Interviewer: An arginine on one of the target's helices stands out at this site, with acidic, basic and aromatic binder side chains gathered around it. The target is a HIT domain-containing protein from Actinomycetes, possibly just one domain of it, and the binder is a nanobody.

The target sequence is MNPGHLLVIPRAHVADVGTDPVVSAAAMTRAAELAADLPAANVITSKGSAATQTVFHLHIHVVPRADGDGLPLPWTPQHNARTRTPMGDQQ

The starting nanobody is QVQLQESGGGTVQPGGSLKLSCSAAPEPGYILNRMGWFRQAPGQEREFVAGINRRGGSPYYADSVKGRFTISRDNAMNAVYLQMNSVKAEDTAVYYCAAFGFSRDSSVEILDIYWGQGTQVTVSS

Modelled complex:
Amino acid sequence: MNPGHLLVIPRAHVADVGTDPVVSAAAMTRAAELAADLPAANVITSKGSAATQTVFHLHIHVVPRADGDGLPLPWTPQHNARTRTPMGDQQ
Amino acid sequence: QVQLQESGGGTVQPGGSLKLSCSAAPEPGYILNRMGWFRQAPGQEREFVAGINRRGGSPYYADSVKGRFTISRDNAMNAVYLQMNSVKAEDTAVYYCAAFGFSRDSSVEILDIYWGQGTQVTVSS
Repeated sequence: MNPGHLLVIPRAHVADVGTDPVVSAAAMTRAAELAADLPAANVITSKGSAATQTVFHLHIHVVPRADGDGLPLPWTPQHNARTRTPMGDQQ
Repeated sequence: QVQLQESGGGTVQPGGSLKLSCSAAPEPGYILNRMGWFRQAPGQEREFVAGINRRGGSPYYADSVKGRFTISRDNAMNAVYLQMNSVKAEDTAVYYCAAFGFSRDSSVEILDIYWGQGTQVTVSS
């Protein structure tokens, strides 16, 4: 449950957050401004298919959070998570 | 679209000072984010010099210019400035203003990079 999910994407082609640090820094600066307007958020970007990247163009996700919204993260409890599809939910 | 216009380039003696200016004219609906300066000497790649965020805080500099150059920004004028002090021969280059602009389409913000035409700075005895 992440209503108000925003993406920051460069028009110029860069494959991921590691490809061009100057572009990534600019995109992250905007993501930080967007996150500053939210009471809680995760800022996420993925590099490589093992990290669930499916479109090989830089995406920075700004994911609004609320108490009990149930979004799984690496450090949250994952009851019955091993019986679910192993793919991540976001691209 | 964002249009950038640089000014203030010229010839300066070693140890001297020069101030570069860049004015930005964003079209409605564009948000300017980071602005800054890059430079390119003949036969070299374009290199970062200094940058400043939209709110004017946290200016940052390449190691080669720290303590000598100061970046500042006037958001009311959509302008960014580079005060160059204690200039050295290795500061000779074309200086480019750069701006990162964003526009929103639905839930997606698109980042574009805009460049000025460049202004020549020559440090000569």

How do they meet?

Designer: All the structures and binding effects here are predicted by computation, and none is measured. Numbering runs sequentially along each chain, with no antibody scheme. The binder's CDR3 pairs backbone to backbone with the target strand from L6 to P10 and reaches R11 just beyond it. All three CDRs approach the target helix carrying that arginine, R30. Each mutant is compared with the parent sequence, the best design up to that point.

Interviewer: Take R54A/S107G/E109I. In the binder, R54 of CDR2 forms a salt bridge with target E33 but lies near the like-charged R30. In CDR3, S107 bonds to the backbone of target L7, and E109 to those of L7 and I9, while pairing with R30 and touching L34. Is this mutant a poorer binder?

Designer: Yes, it is predicted to be poorer, and no reliable pose emerges. Losing the salt bridges and loosening the strand with glycine could each contribute.

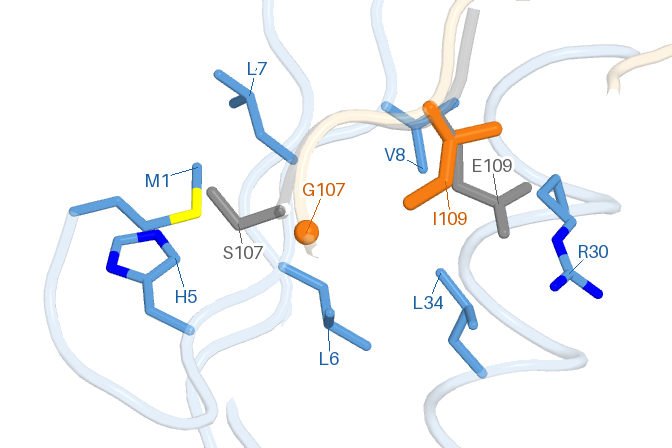
E109I and S107G near target L7, V8, R30 and L34, with old side chains gray, new ones orange and target residues blue. Each close-up shows one of several predicted models, with close polar atoms joined by dashes; only those that persist from model to model count as bonds in the text.

Interviewer: How does I31T/N53V/D105E change affinity? Binder I31 in CDR1 grazes target R30, N53 in CDR2 grazes T29, and D105 in CDR3 has no lasting contact.

Designer: It probably raises it, so this becomes the parent sequence. T31 and E105 make no lasting contact, V53 still only grazes T29, and binder R34 leaves T29. The contacts don't explain the predicted gain.

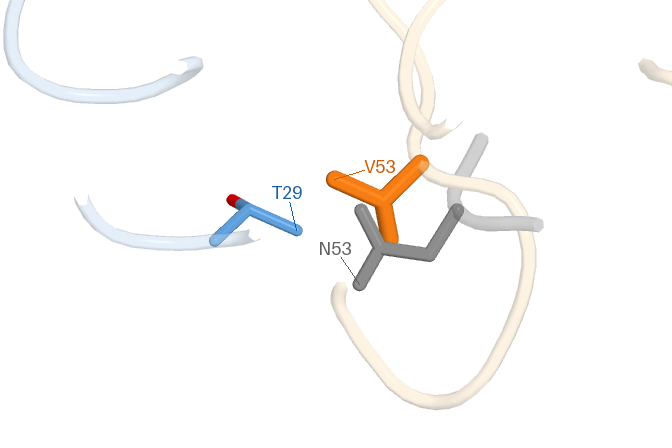
N53V beside target T29.

Interviewer: Binder I110 in CDR3 rests against target R11. Could you check whether I110Y gives the target a stronger partner?

Designer: No, an equivalent one in the prediction, so the parent sequence stays. The tyrosine reaches I9 as well as R11, and R11 gains a hydrogen bond from binder S103 and a salt bridge from E105. Extra contacts evidently need not add up to an advantage.

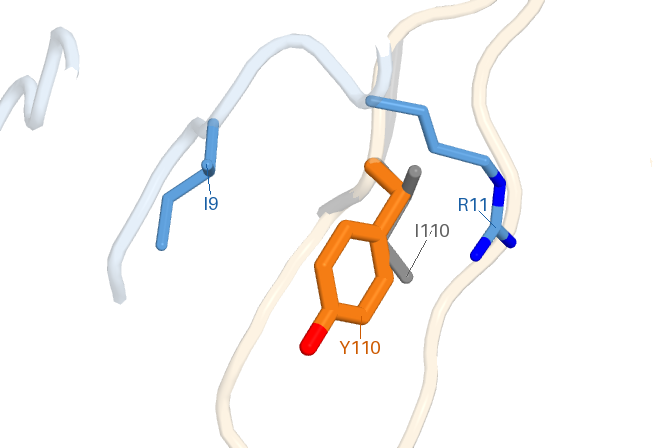
I110Y with target I9 and R11.

Interviewer: Binder R34 in CDR1 now lies against target A25 and A26. L111 in CDR3 bonds to the backbone of I9 and R11 and touches P10 and A26. Is R34V/L111Q a poorer binder?

Designer: No, it is predicted to be better, and both substitutions carry forward. V34 sits against A26 and T29. Q111 keeps the strand pairing and the P10 contact and adds a hydrogen bond to the backbone of V23, though binder E109 leaves L34. Valine may suit this uncharged patch of helix, and glutamine can satisfy a backbone group as leucine cannot, but their effects aren't separated.

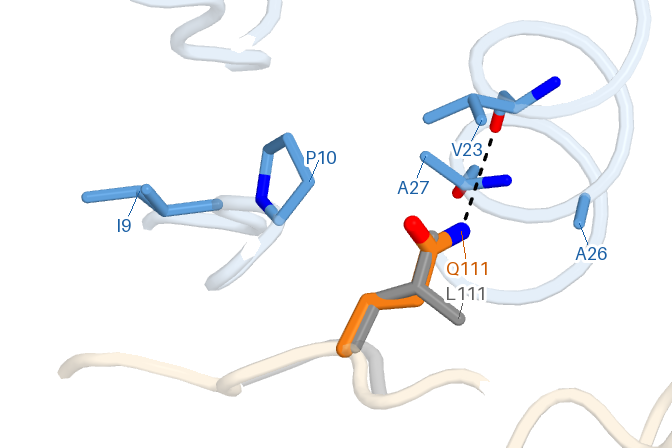
L111Q among target I9, P10, V23, A26 and A27.

Interviewer: What does V34Y/F102Y/Q111L do to affinity? We have just seen the contacts of V34 and Q111, and F102 in CDR3 nestles among target V8, A27 and R30.

Designer: It probably lowers it. Y34 touches only T29, Y102 hydrogen-bonds to R30 but leaves V8 and A27, and L111 trades the V23 bond for contact with A26 and A27. Binder F48 and V53 also lose contacts, while E109 and I113 gain some. The larger side chains may fit the helix face less well.

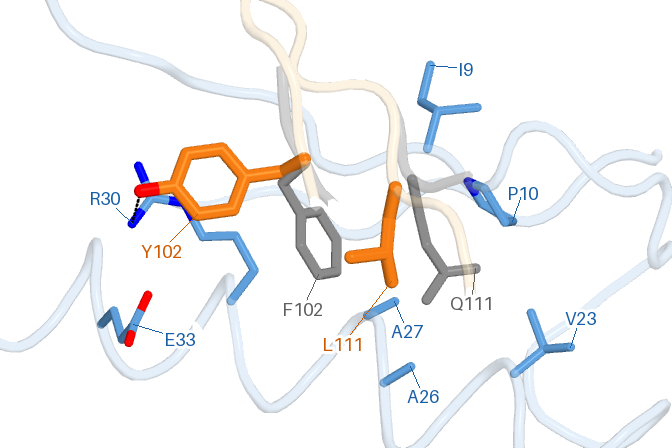
Q111L and F102Y near target P10, V23, A26, A27 and R30.

Interviewer: Binder N33 in CDR1 leans on target E33. Does N33V make a stronger partner?

Designer: Yes, a stronger one is predicted, and it becomes the parent sequence. V33 touches T29 and R30 as well as E33, and binder E109 regains L34. A small nonpolar side chain likely suits the carbon-rich parts of these residues better than an amide does.

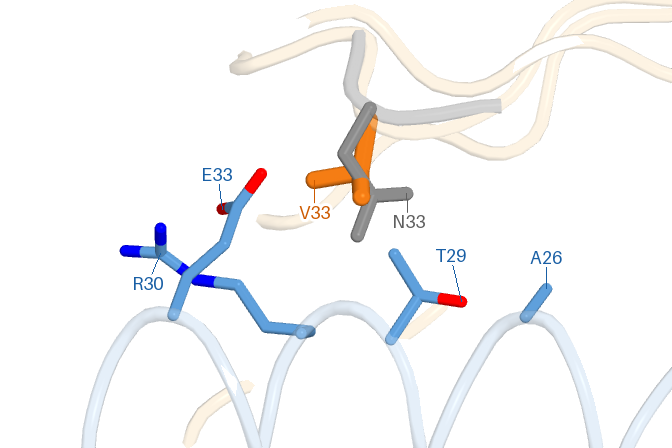
N33V facing target A26, T29, R30 and E33.

Interviewer: Is R54L/F102D a poorer binder? Binder R54 still pairs with target E33 near R30, and F102 lies among V8, A27 and R30.

Designer: Yes, far poorer in the prediction, with no dependable pose. Aspartate might seem a match for R30, but it puts a charge where a ring covered nonpolar surface. That is a plausible cause, though R54L changes alongside it.

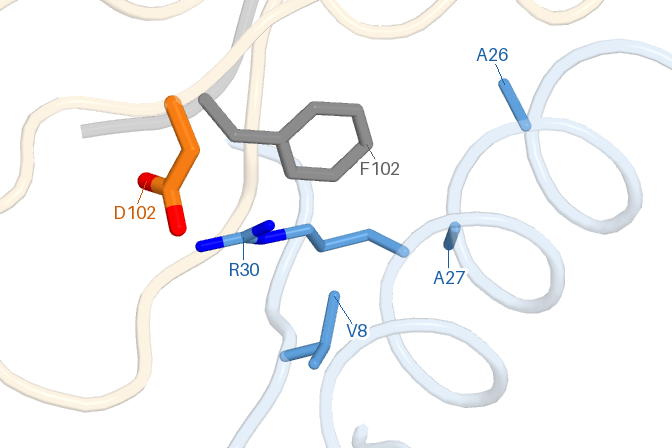
F102D laid onto the earlier pose, with target V8, A26, A27 and R30.

Interviewer: And F102Y alone, at that same spot among target V8, A27 and R30? How does affinity change?

Designer: It probably falls sharply. The tyrosine keeps V8 and R30 and hydrogen-bonds to the backbone of A26 and A27, but the packing against A27 goes, as does binder V33's contact with R30. The pocket seems to have little tolerance for even an added hydroxyl.

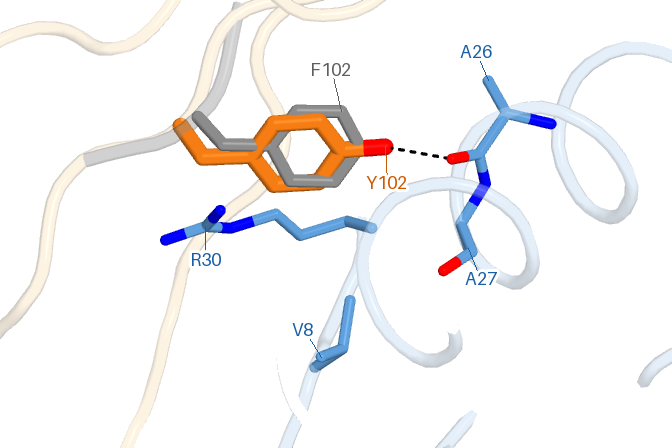
F102Y among target V8, A26, A27 and R30.

Interviewer: Binder V34 touches target A26 and T29, and S107 and E109 pair with the strand, with E109 also touching V8 and L34 and bridging to R30. Could you check whether V34I/S107G/E109V is a stronger partner?

Designer: No, it is expected to be weaker. I34 keeps the same neighbors and the backbone bonds survive, but V109 loses L34 and the salt bridge, and binder V108 slips off L7. The missing charge pair is a likely cost, although glycine's flexibility could matter too.

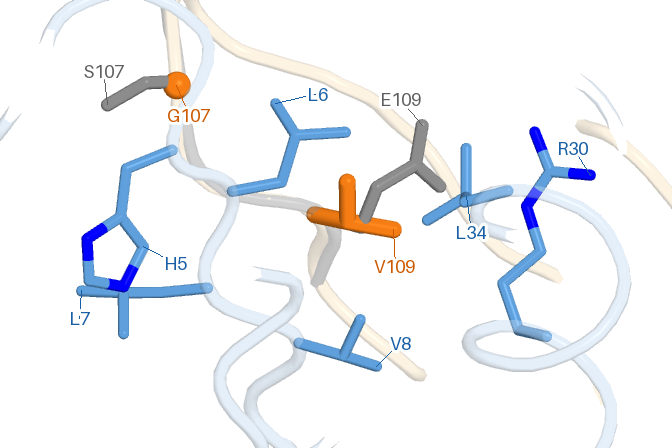
E109V and S107G near target L7, V8, R30 and L34.

Interviewer: In CDR3, R104 lies on target L6 near R30, I110 rests on R11, and D112 forms a salt bridge with R11. Is R104P/I110F/D112R a poorer binder?

Designer: Yes, it is predicted to be much poorer, and its placement is uncertain. R112 would face another positive charge, and proline may distort the loop.

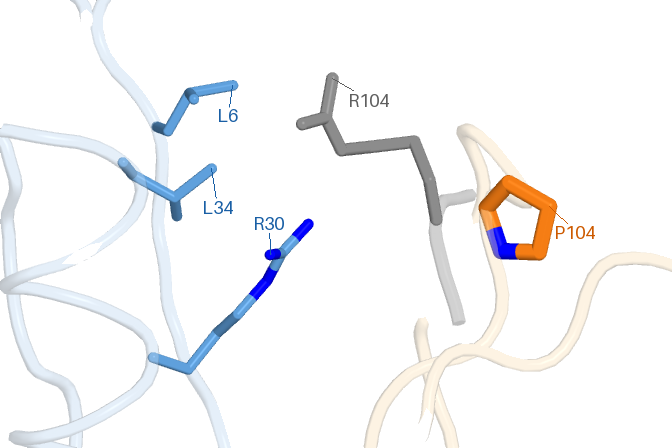
R104P laid onto the earlier pose, with target L6, R30 and L34.

Interviewer: How does V53T/F100M/S107F affect affinity? Binder V53 touches target T29, F100 in CDR3 covers V22 and A26, and S107 bonds to the backbone of L7.

Designer: It probably lowers it greatly, and no convincing pose is found. Losing the flat ring against the helix or crowding the strand at 107 might be responsible.

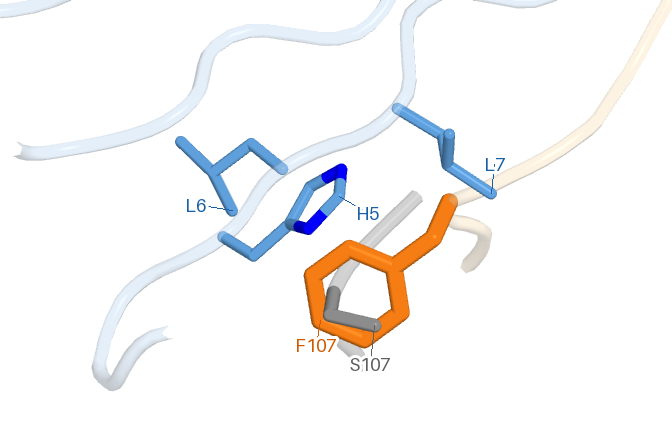
S107F laid onto the earlier pose, with target H5, L6 and L7.

Interviewer: Binder V108 rests on target L7 and I9, next to E109 with its strand bonds and R30 salt bridge. Does V108A/E109G offer a stronger partner?

Designer: No, a far weaker one by prediction, without a trustworthy pose. Valine favors a strand conformation more than alanine or glycine does, so the pair probably gives up shape as well as packing and charge.

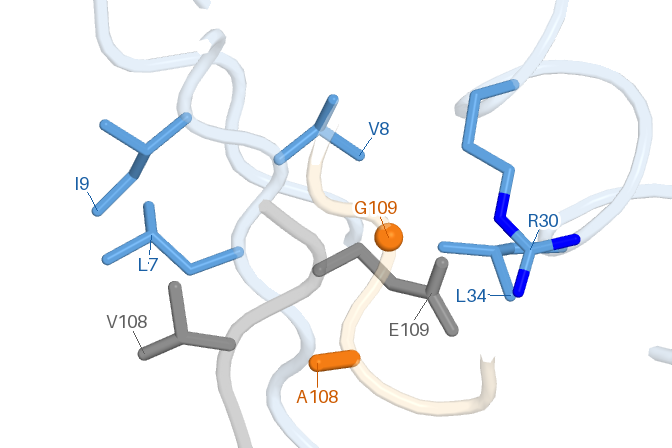
E109G and V108A laid beside target L7, V8, I9, R30 and L34.

Interviewer: Is R54M/G101V/I110Y a poorer binder? Binder R54 pairs with target E33 near R30, G101 in CDR3 has no lasting contact, and I110 rests on R11.

Designer: No, it is predicted to be better and becomes the parent sequence. M54 and V101 make no lasting contact, and binder V33 leaves E33. Y110 touches I9 and R11, and E105 bridges to R11. Since I110Y alone made no clear difference, the gain may come from removing repulsion with R30, stiffening the loop, or the combination.

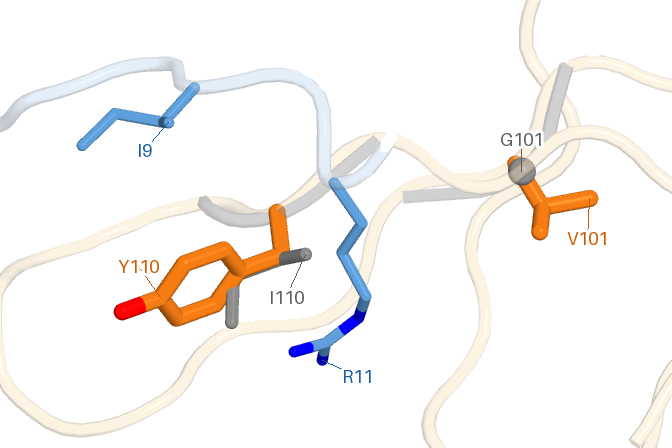
I110Y and G101V, with target I9 and R11.

Interviewer: What happens to affinity with R104H/Y110H/D112Y? Binder R104 lies on target L6, Y110 on I9 and R11, and D112 pairs with R11.

Designer: It probably drops steeply. H104 only brushes L6, and H110 loses I9. Y112 touches and hydrogen-bonds to R11, but the salt bridges from 112 and E105 are gone. Leaving R11 without an acidic partner may be much of the cost.

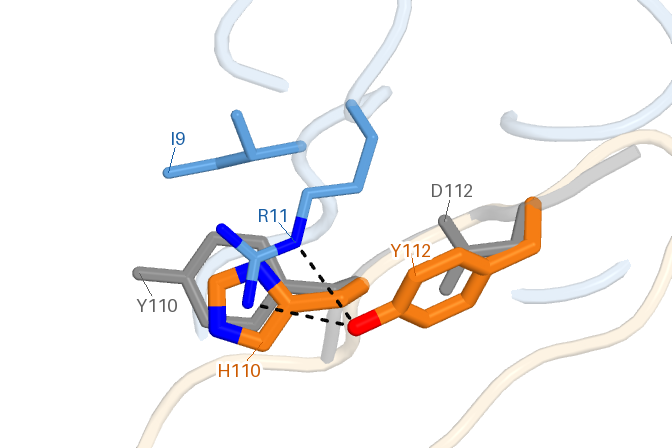
Y110H and D112Y beside target I9 and R11.

Interviewer: Could you check R104V/E105V for a stronger partner? Binder R104 touches target L6 close to R30, and E105 bridges to R11.

Designer: The prediction is a weaker one. Neither valine keeps a lasting contact. Any relief of repulsion with R30 seems outweighed, perhaps because valine is too short to reach L6 or suits this loop poorly.

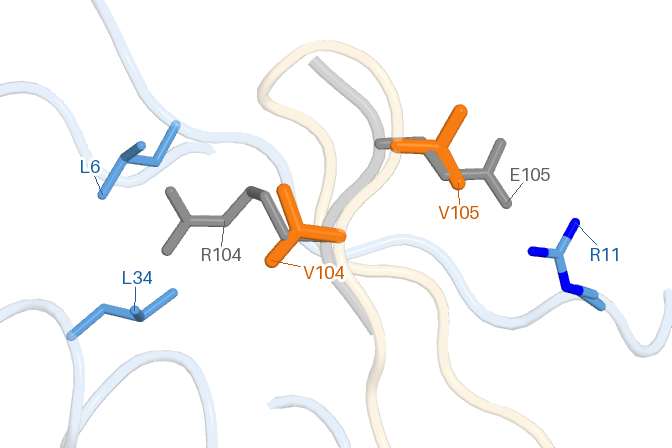
R104V and E105V near target L6, R11 and L34.

Interviewer: Is E105Q/Y110I a poorer binder, given that binder E105 pairs with target R11 and Y110 touches I9 and R11?

Designer: No, it is predicted to be equivalent, and the parent sequence stays. Q105 has no lasting contact and I110 touches only R11. This salt bridge and the extra reach to I9 both look dispensable.

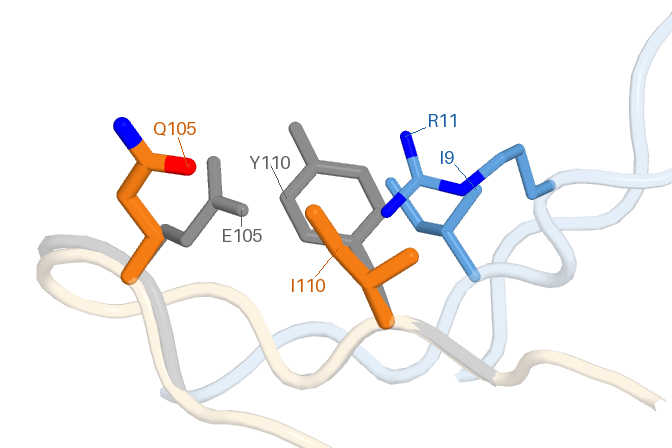
Y110I and E105Q beside target I9 and R11.

Interviewer: Binder V33 lies against target T29 and R30, and S103 in CDR3 grazes R11. How does V33A/S103T change affinity?

Designer: It probably leaves it unchanged, so neither substitution is kept. A33 only brushes T29 and E33, T103 still grazes R11, and binder E109 leaves V8. The earlier gain at 33 may owe more to removing asparagine than to valine's packing.

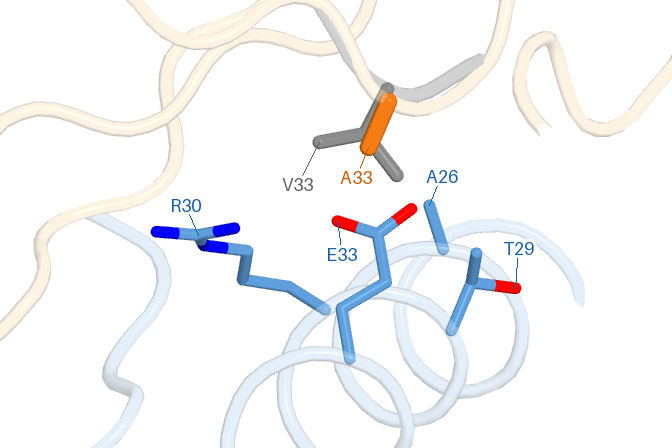
V33A facing target A26, T29, R30 and E33.

Interviewer: Binder T31 now touches target R30, F102 sits among V8, A27 and R30, and D112 pairs with R11. Is T31F/F102I/D112E a stronger partner?

Designer: No, it is expected to be much weaker. F31 makes no lasting contact, I102 retains only R30, and binder E109 leaves V8. Because E112 preserves the salt bridge, I suspect the poorly filled pocket at 102, though this mutant doesn't isolate it.

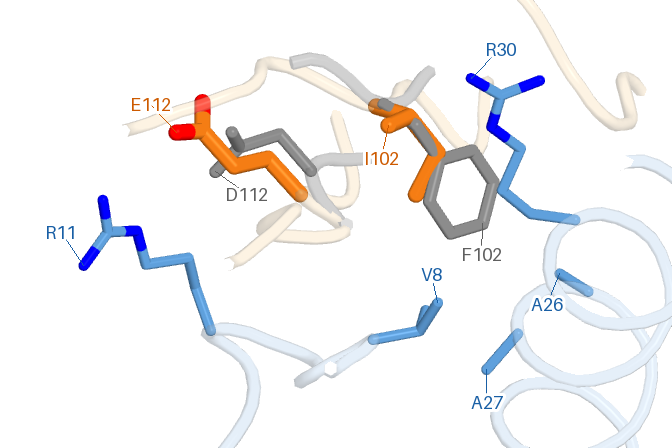
F102I and D112E with target V8, R11, A26, A27 and R30.

Interviewer: Is S107A/Y110F/D112S a poorer binder? Binder S107 bonds to the backbone of target L7, Y110 touches I9 and R11, and D112 pairs with R11.

Designer: Yes, far poorer as modelled. The pose shifts, and none of the new residues holds a lasting contact. Removing the acid at 112 may release that end of the strand, but the other substitutions could contribute.

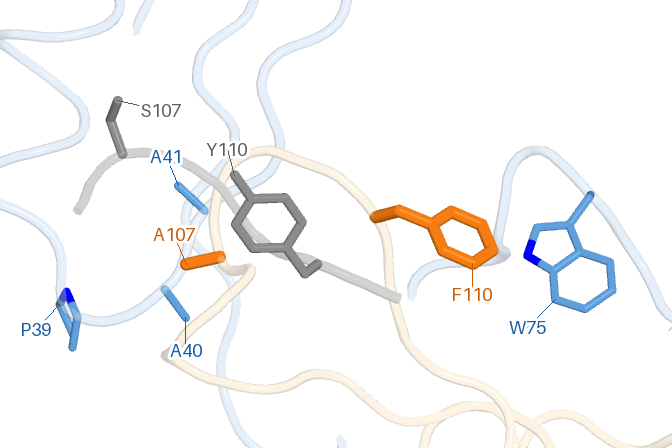
S107A and Y110F, with the old binder laid onto the new pose near target P39, A40, A41 and W75.

Interviewer: Which design comes out best overall?

Designer: The one carrying I31T/N33V/R34V/N53V/R54M/G101V/D105E/I110Y/L111Q. It is predicted to bind far better than the start, with a confidently modelled interface.

Its sequence is QVQLQESGGGTVQPGGSLKLSCSAAPEPGYTLVVMGWFRQAPGQEREFVAGIVMRGGSPYYADSVKGRFTISRDNAMNAVYLQMNSVKAEDTAVYYCAAFVFSRESSVEYQDIYWGQGTQVTVSS

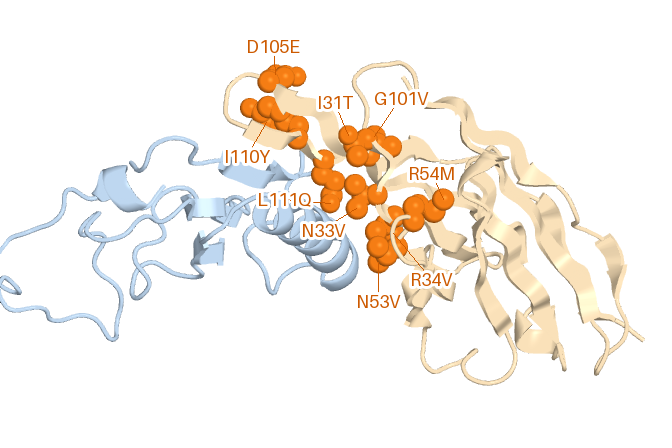
The final complex, with the target pale blue, the binder pale orange and side chains that differ from the start as orange spheres.

Interviewer: So what does this target want from a binder?

Designer: The predictions favor a CDR3 that pairs with the backbone of target L7, I9 and R11 through S107, E109 and Q111, with V108 covering L7 and I9. They favor phenylalanine at 102, among V8, A27 and R30, and acids at 109 and 112 to meet R30 and R11. Small nonpolar residues at 33, 34 and 53 suit the helix face around T29. The best design also keeps F48 on V22, F100 on A26 and R104 on L6, while Q111 ends up hydrogen-bonded to the backbone of A27. There is latitude at 105 for glutamate or glutamine, and at 110 for tyrosine or isoleucine.

The clearest thing to avoid is tyrosine at 102, despite its new hydrogen bonds. On the evidence of combined substitutions, the predictions also disfavor other replacements for that ring, removing the acid at 109 or 112, and replacing R104, S107 or V108.